The target was the RCK C-terminal domain of the uncharacterized transporter bll3471 from Bradyrhizobium diazoefficiens.

Target sequence: LKAIPGNVLDVLVDNRNLHGRSIRDVADRIGGDARGVFLRALTRHGREAPLSADTRVYVGDVMTLVGSTRNIERAAKQVGQ

Starting nanobody, numbered sequentially along the chain: EVQLVESGGGLVQPGGSLRLSCAASGFTFSSYTMSWVRQAPGKGLEWIGRINTGGSTNYNPSLKSLVTISRDNSKNTLYLQMNSLRAEDTATYYCARDLPGLKSLYFHVFDYWGQGTTVTVSS

Predicted starting complex, target first:
Amino acid sequence: LKAIPGNVLDVLVDNRNLHGRSIRDVADRIGGDARGVFLRALTRHGREAPLSADTRVYVGDVMTLVGSTRNIERAAKQVGQ
Amino acid sequence: EVQLVESGGGLVQPGGSLRLSCAASGFTFSSYTMSWVRQAPGKGLEWIGRINTGGSTNYNPSLKSLVTISRDNSKNTLYLQMNSLRAEDTATYYCARDLPGLKSLYFHVFDYWGQGTTVTVSS
Repeated sequence: LKAIPGNVLDVLVDNRNLHGRSIRDVADRIGGDARGVFLRALTRHGREAPLSADTRVYVGDVMTLVGSTRNIERAAKQVGQ
Repeated sequence: EVQLVESGGGLVQPGGSLRLSCAASGFTFSSYTMSWVRQAPGKGLEWIGRINTGGSTNYNPSLKSLVTISRDNSKNTLYLQMNSLRAEDTATYYCARDLPGLKSLYFHVFDYWGQGTTVTVSS
């Protein structure tokens, strides 16, 4: 089990505007609201999805985010809950 | 098992320079983009920059005059050269394996992180 800096929080994707968009497109949409926050994993149906710029995000996915609680909360407003 | 181990931290005087290293094992180092991140005491994480497989770099604009990232694929080692250090550069410095294909300066995807090395800039 490796140490990870900051907090690790799971955020449910429920923003319909992200549905079917690539991780590249999601990164562009979140923009500066992602400052200080890092995506560690994307989980779909209980399993981690392969991560690449072309991997698509869907409502119901869970993003595992690393960062301070304040920064994660800011980024999560663009993702869902 | 993927491992990233940072070293080279320590006490340095303001205006000084320091080179940090990140030793990588358990994966094909030369096939991955790598990043540096830091966390000052009581602050959030701050992305410093990345270096891709071809050696091209992207930096946090607020830090680009202060840092240089390089890699030596024959040694499986990532480097961070820091110059003209100030007290505000006191932080724990982490390397991370950066997943390819993103050009964003804000949204980053890292699957493995090192444990960090601490740099203290103080008289």

All structures and outcomes were computed predictions, and none was measured in a laboratory.

The first mutant, Phe107Ala in the nanobody's CDR3 loop, was predicted to destabilize the complex greatly. Phe107 had lain against target Ala27, Ile30, Ala34 and Leu39, whereas alanine reached only Ala27. Removing the ring probably left a hydrophobic hollow unfilled, and the starting sequence remained the working design.

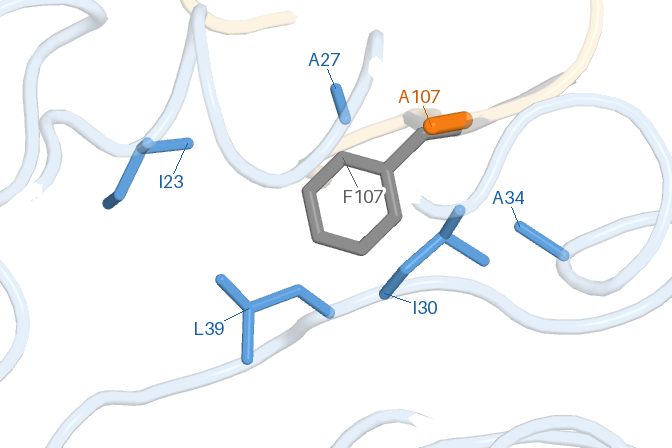
Phe107Ala is shown with the old side chain in gray, the new one in orange, and target Ile23, Ala27, Ile30, Ala34 and Leu39 in blue. In every panel, a dashed line is a polar contact in that particular model; the text counts only contacts that most of the models share.

His108Trp, at the next CDR3 position, was computed to be highly unfavorable. Tryptophan kept histidine's contact with target Phe38 and its backbone hydrogen bond to Leu39, adding packing on Gly36 and a backbone bond to Val37. However, binder Leu45, Leu102 and Phe107 lost touch with target Pro5, Ala53 and Ile30, respectively, suggesting that the larger ring was accommodated at a cost elsewhere.

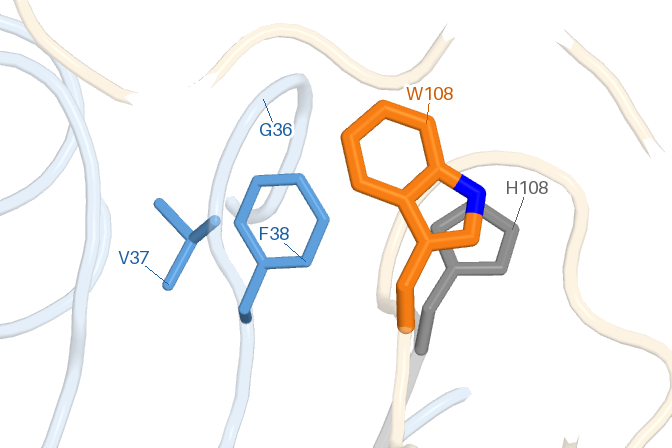
His108Trp is shown beside target Gly36, Val37 and Phe38.

With Leu99Ile/His108Tyr/Phe110Tyr in CDR3, predicted affinity fell. Residue 99 moved from target Leu51 to Ser52 and Ala53. Both tyrosines still met target Phe38, but residue 110 lost its backbone hydrogen bond to Leu39, and the binder's Leu45 and Trp113 left target Pro5. No single substitution could be blamed from this mutant alone.

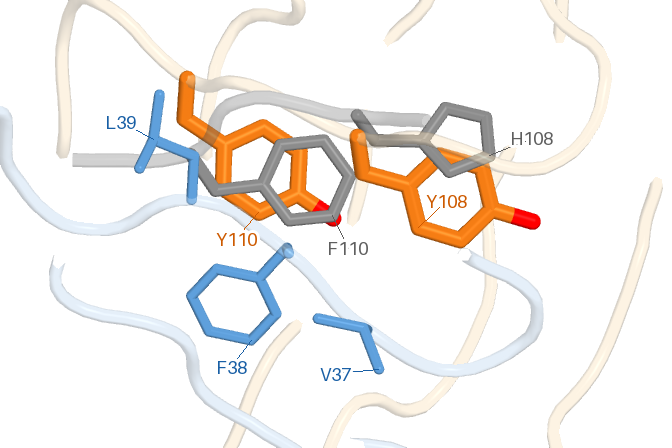
His108Tyr and Phe110Tyr are shown with target Val37, Phe38 and Leu39.

Gly101Phe, also in CDR3, was predicted to stabilize the complex. Glycine had only grazed target Arg24 and Ala53, while the new ring rested against helix residue Ile23 and loop residues Leu51, Ser52 and Ala53. Covering this largely nonpolar patch apparently outweighed a lost contact between binder Phe107 and target Ile30. The substitution entered the working design.

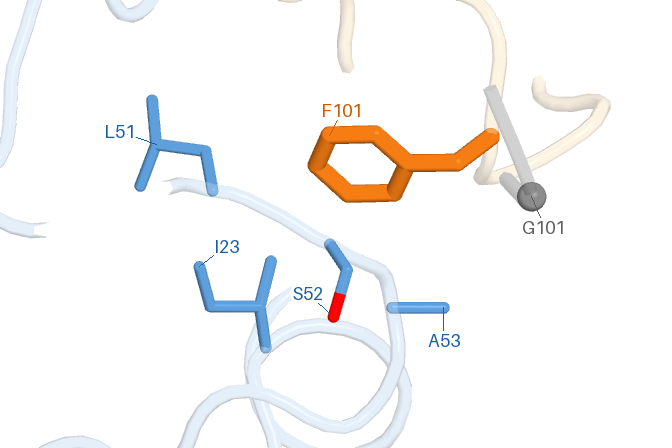
Gly101Phe is shown with target Ile23, Leu51, Ser52 and Ala53.

The neighboring substitution Leu102Phe was expected to hurt considerably. Phenylalanine retained leucine's contacts with Ile23, Arg24 and Ala27 on the target helix but gave up Ala53. Although binder Tyr106 gained a hydrogen bond to target Arg35, a flat, rigid ring seemed to suit the helix surface less well than leucine's smaller, branched chain.

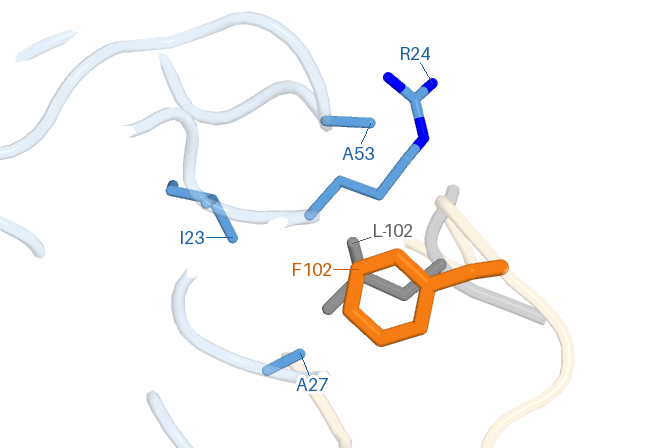
Leu102Phe is shown against target Ile23, Arg24, Ala27 and Ala53.

Predicted affinity rose with Leu105Pro in CDR3. Neither residue made lasting contact with the target, but binder Tyr106 now reached target Ala34, and binder Phe107 reached target Val37. Proline restricts the backbone and may have held the loop in a shape that presented these rings better. Pro105 joined Phe101 in the working design.

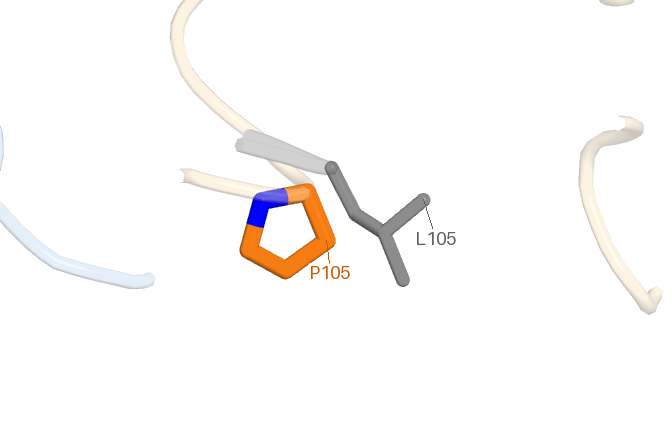
Leu105Pro is shown with no target residue near enough to be drawn.

The CDR3 mutant Phe101Gly/Leu102Ile/Lys103Phe was computed to be strongly unfavorable. Gly101 made a backbone hydrogen bond to target Arg24 but surrendered the ring's packing on Leu51, Ser52 and Ala53. Ile102 traded target Ala27 for Ala53, and Phe103, like the lysine before it, found no stable partner. Binder Phe110 also lost its backbone bond to target Leu39. Reversing the earlier gain at position 101 probably accounted for part of the decline.

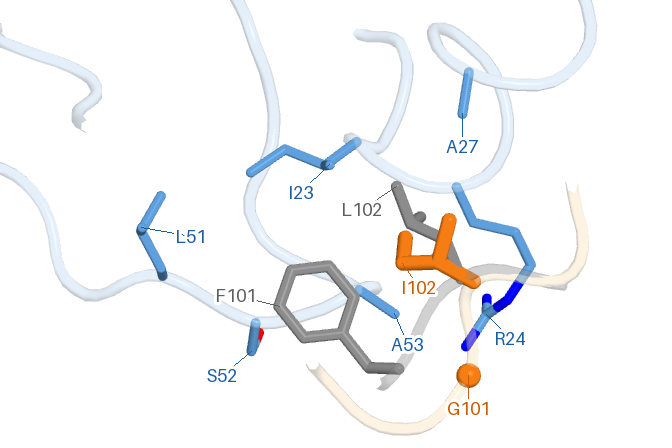
Phe101Gly and Leu102Ile are shown with target Ile23, Arg24, Ala27 and Leu51 through Ala53.

Phe101Asp gave a much lower predicted affinity. The mutant could not be placed reliably on the target, so its contacts were uncertain. A short, charged side chain was presumably a poor replacement for the ring that had covered target Leu51, Ser52 and Ala53.

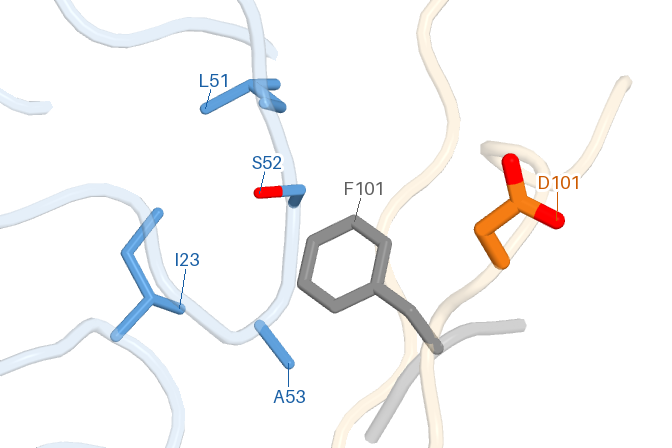
Phe101Asp, overlaid on the working design's pose, is shown near target Ile23, Leu51, Ser52 and Ala53.

Phe110Tyr, now tried alone, was predicted to destabilize the complex severely. Phe110 had pressed against target Phe38 and shared a backbone hydrogen bond with Leu39, but the mutant yielded no dependable binding geometry. Tyrosine adds only a hydroxyl group, which may have been too polar or too bulky for this site.

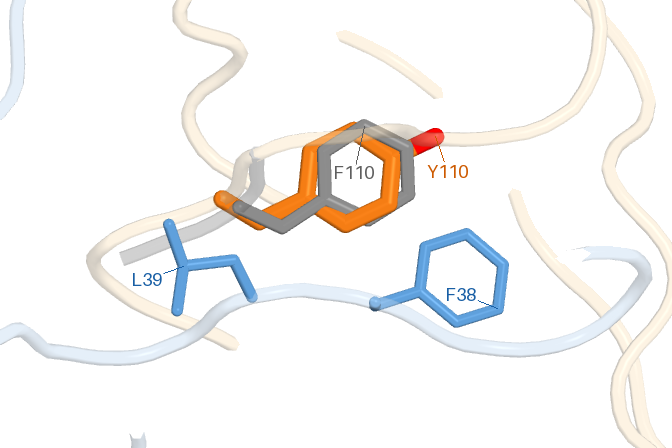
Phe110Tyr is shown beside target Phe38 and Leu39.

With Leu102Trp, predicted affinity fell sharply. Leucine had fitted against target Ile23, Arg24 and Ala27, whereas tryptophan held no consistent contact, and binder Phe107 lost target Val37. Together with Leu102Phe, this suggested that the site accommodated aromatic rings poorly.

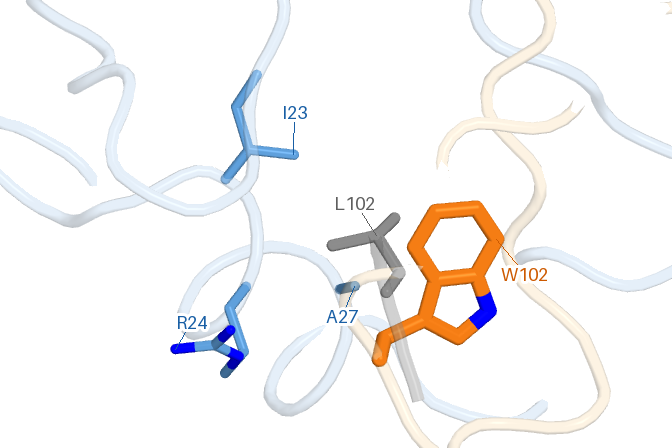
Leu102Trp is shown with target Ile23, Arg24 and Ala27.

Tyr106Pro/Phe107Tyr/Tyr112Arg, all in CDR3, was expected to hurt greatly. Tyr106 had covered target Gly31, Gly32, Ala34 and Arg35, binder Phe107 had occupied its hydrophobic hollow, and binder Tyr112 had leaned on target Lys2. No trustworthy arrangement emerged for the mutant. A lost ring, a buried hydroxyl and a positive charge near lysine were all plausible causes, but they could not be separated.

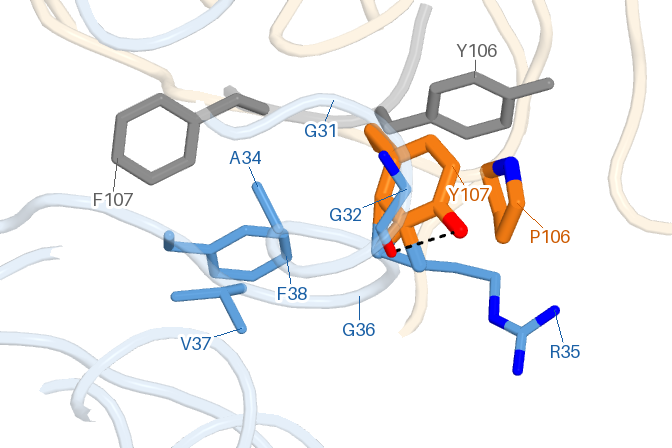
Tyr106Pro and Phe107Tyr are shown with target Gly31, Gly32 and Ala34 through Phe38.

The single substitution Tyr106Ile was computed to be very unfavorable. Isoleucine kept target Ala34 and Arg35 but no longer covered Gly31 and Gly32. Glycines leave the backbone exposed, and a broad ring probably lay across that surface better than a short, branched chain could.

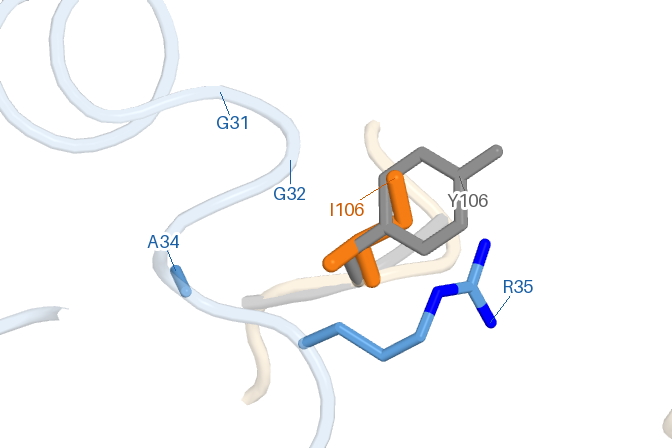
Tyr106Ile is shown against target Gly31, Gly32, Ala34 and Arg35.

Predicted affinity was far lower for His108Ala. Histidine had contacted target Phe38 and paired its backbone with Leu39, while the mutant's placement was unresolved. Because alanine can form the same backbone bond, the side chain itself seemed to matter, with neither a much smaller nor a larger one serving as well.

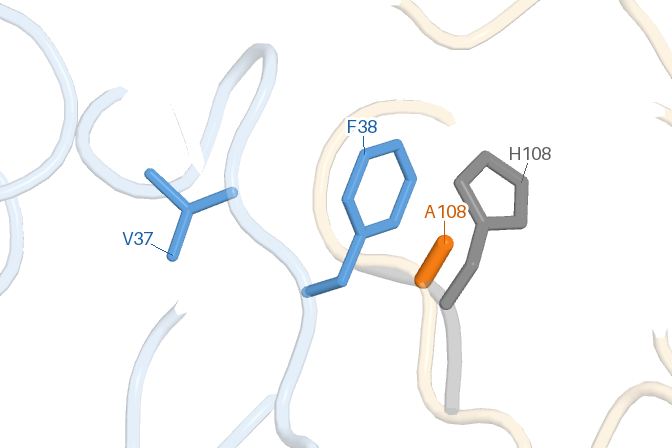
His108Ala is shown beside target Val37 and Phe38.

Phe101Gly/Leu102Ile/Lys103Asn was predicted to destabilize the complex markedly. The nanobody shifted on the target, and residue 101 again exchanged its ring packing for a backbone bond to target Arg24. Ile102 touched target Ala53 instead of Ala27, binder Asn103 made no persistent contact, and binder Phe110 lost its bond to target Leu39. Similar results with phenylalanine and asparagine at position 103 pointed toward the two shared substitutions.

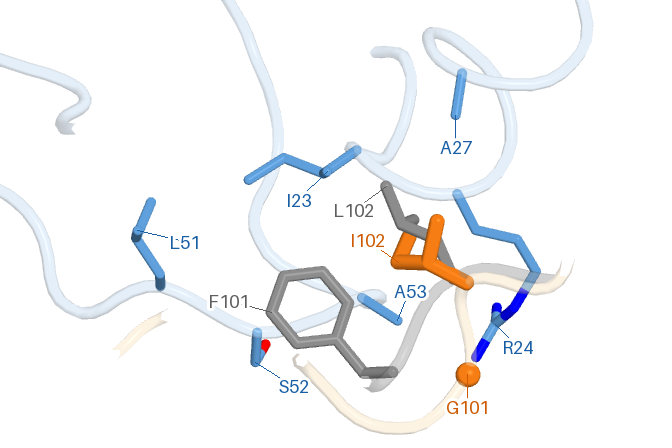
Phe101Gly and Leu102Ile are shown among target Ile23, Arg24, Ala27, Leu51, Ser52 and Ala53.

Asp111Leu, late in CDR3, was expected to hurt substantially. Aspartate had only brushed target Arg40, yet the mutant had no reliable docked position. So slight a contact did not explain the result, although the negative charge may have attracted the arginine or supported the loop's shape.

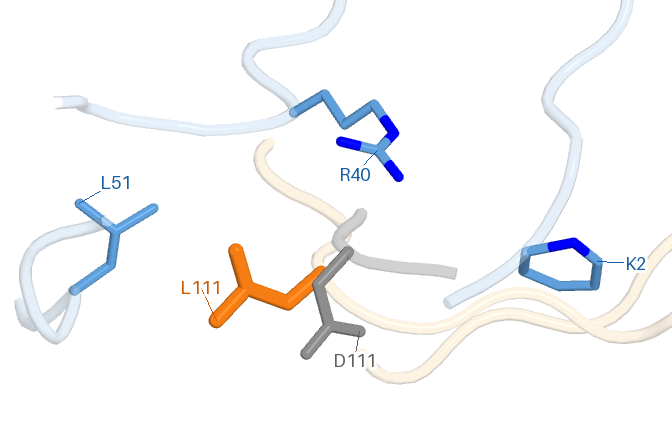
Asp111Leu is shown with target Lys2, Arg40 and Leu51.

Asn58Tyr/Lys103Asn/Phe110Met, spanning CDR2 and CDR3, was computed to be favorable. Position 58 in CDR2 had no steady contact before or after, and Asn103 only skimmed target Arg24. Met110 preserved both the packing on target Phe38 and the backbone bond to Leu39, as a flexible, nonpolar chain plausibly could. Binder Phe101 added packing on target Ile23 and a backbone bond to Arg24. No substitution could be credited individually, and all three entered the working design.

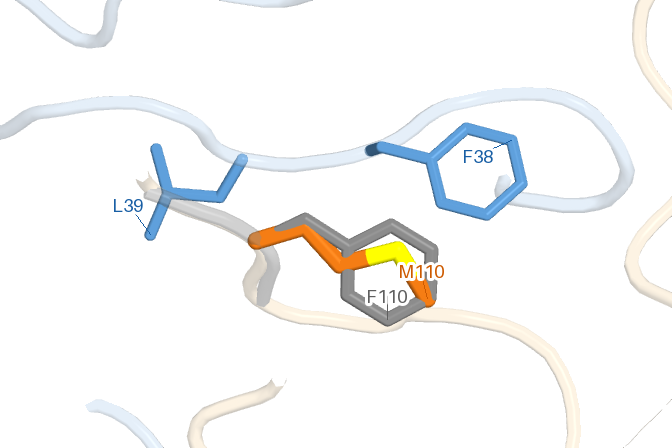
Phe110Met is shown beside target Phe38 and Leu39.

With Tyr106Gln/Phe107Asp/His108Lys in CDR3, predicted affinity fell steeply. The three rings had covered much of the target from Ala27 to Leu39, with binder Phe107 also reaching target Leu65, and the mutant gave no credible pose. Polar and charged replacements were probably too costly to bury on this mostly nonpolar surface, and they were not kept.

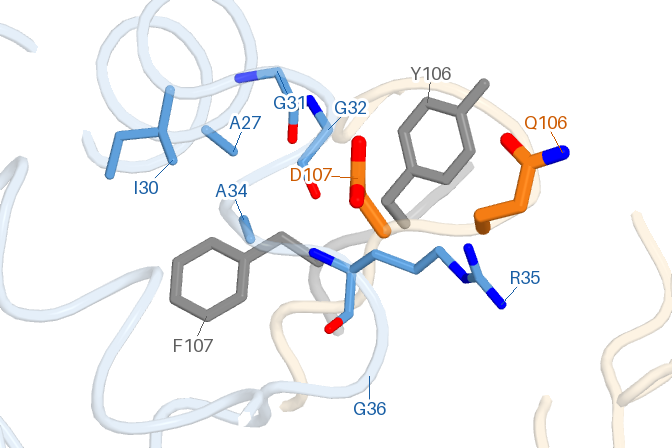
Tyr106Gln and Phe107Asp are shown with target Ala27, Ile30 through Gly32, and Ala34 through Gly36.

The best design overall carried Asn58Tyr/Gly101Phe/Lys103Asn/Leu105Pro/Phe110Met, and its predicted affinity was much higher than that of the starting nanobody.

Final sequence: EVQLVESGGGLVQPGGSLRLSCAASGFTFSSYTMSWVRQAPGKGLEWIGRINTGGSTYYNPSLKSLVTISRDNSKNTLYLQMNSLRAEDTATYYCARDLPFLNSPYFHVMDYWGQGTTVTVSS

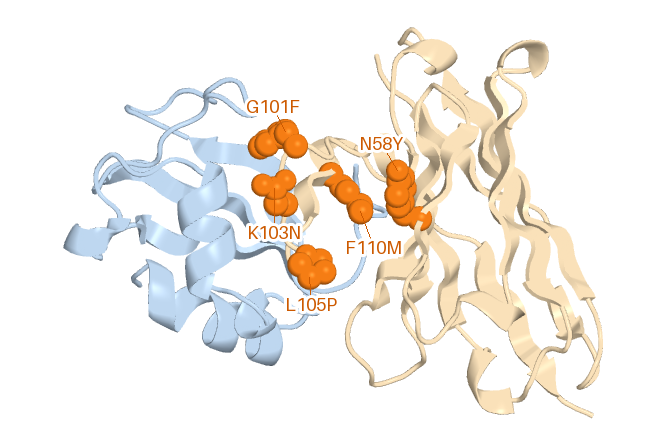
The final complex is shown with the target in pale blue, the nanobody in pale orange, and the side chains that differ from the start as orange spheres.

Overall, the predictions favored a binder whose CDR3 spread well-fitted, mostly nonpolar side chains across the target's helix, loops and strand. They preferred phenylalanine at binder position 101 for target Ile23 and Leu51 through Ala53, leucine at 102 for the helix, tyrosine at 106 for target Gly31 and Gly32, and phenylalanine at 107 for the hollow between helix and strand. Histidine at binder position 108 and nonpolar methionine or phenylalanine at 110 met target Phe38 while pairing their backbones with Leu39. Proline at binder position 105 and aspartate at 111 were favored despite little direct contact. The framework residues Val37, Leu45, Trp47, Tyr94 and Trp113 of the nanobody, which were never varied, completed the modelled interface around target Phe38 and Pro5.

The predictions disfavored removing the rings at binder positions 101, 106, 107 and 108, placing charge on the nonpolar patches, and replacing Asp111 with leucine. They also disfavored enlarging side chains that already fitted, whether with an aromatic ring at 102, tryptophan at 108 or an added hydroxyl at 110.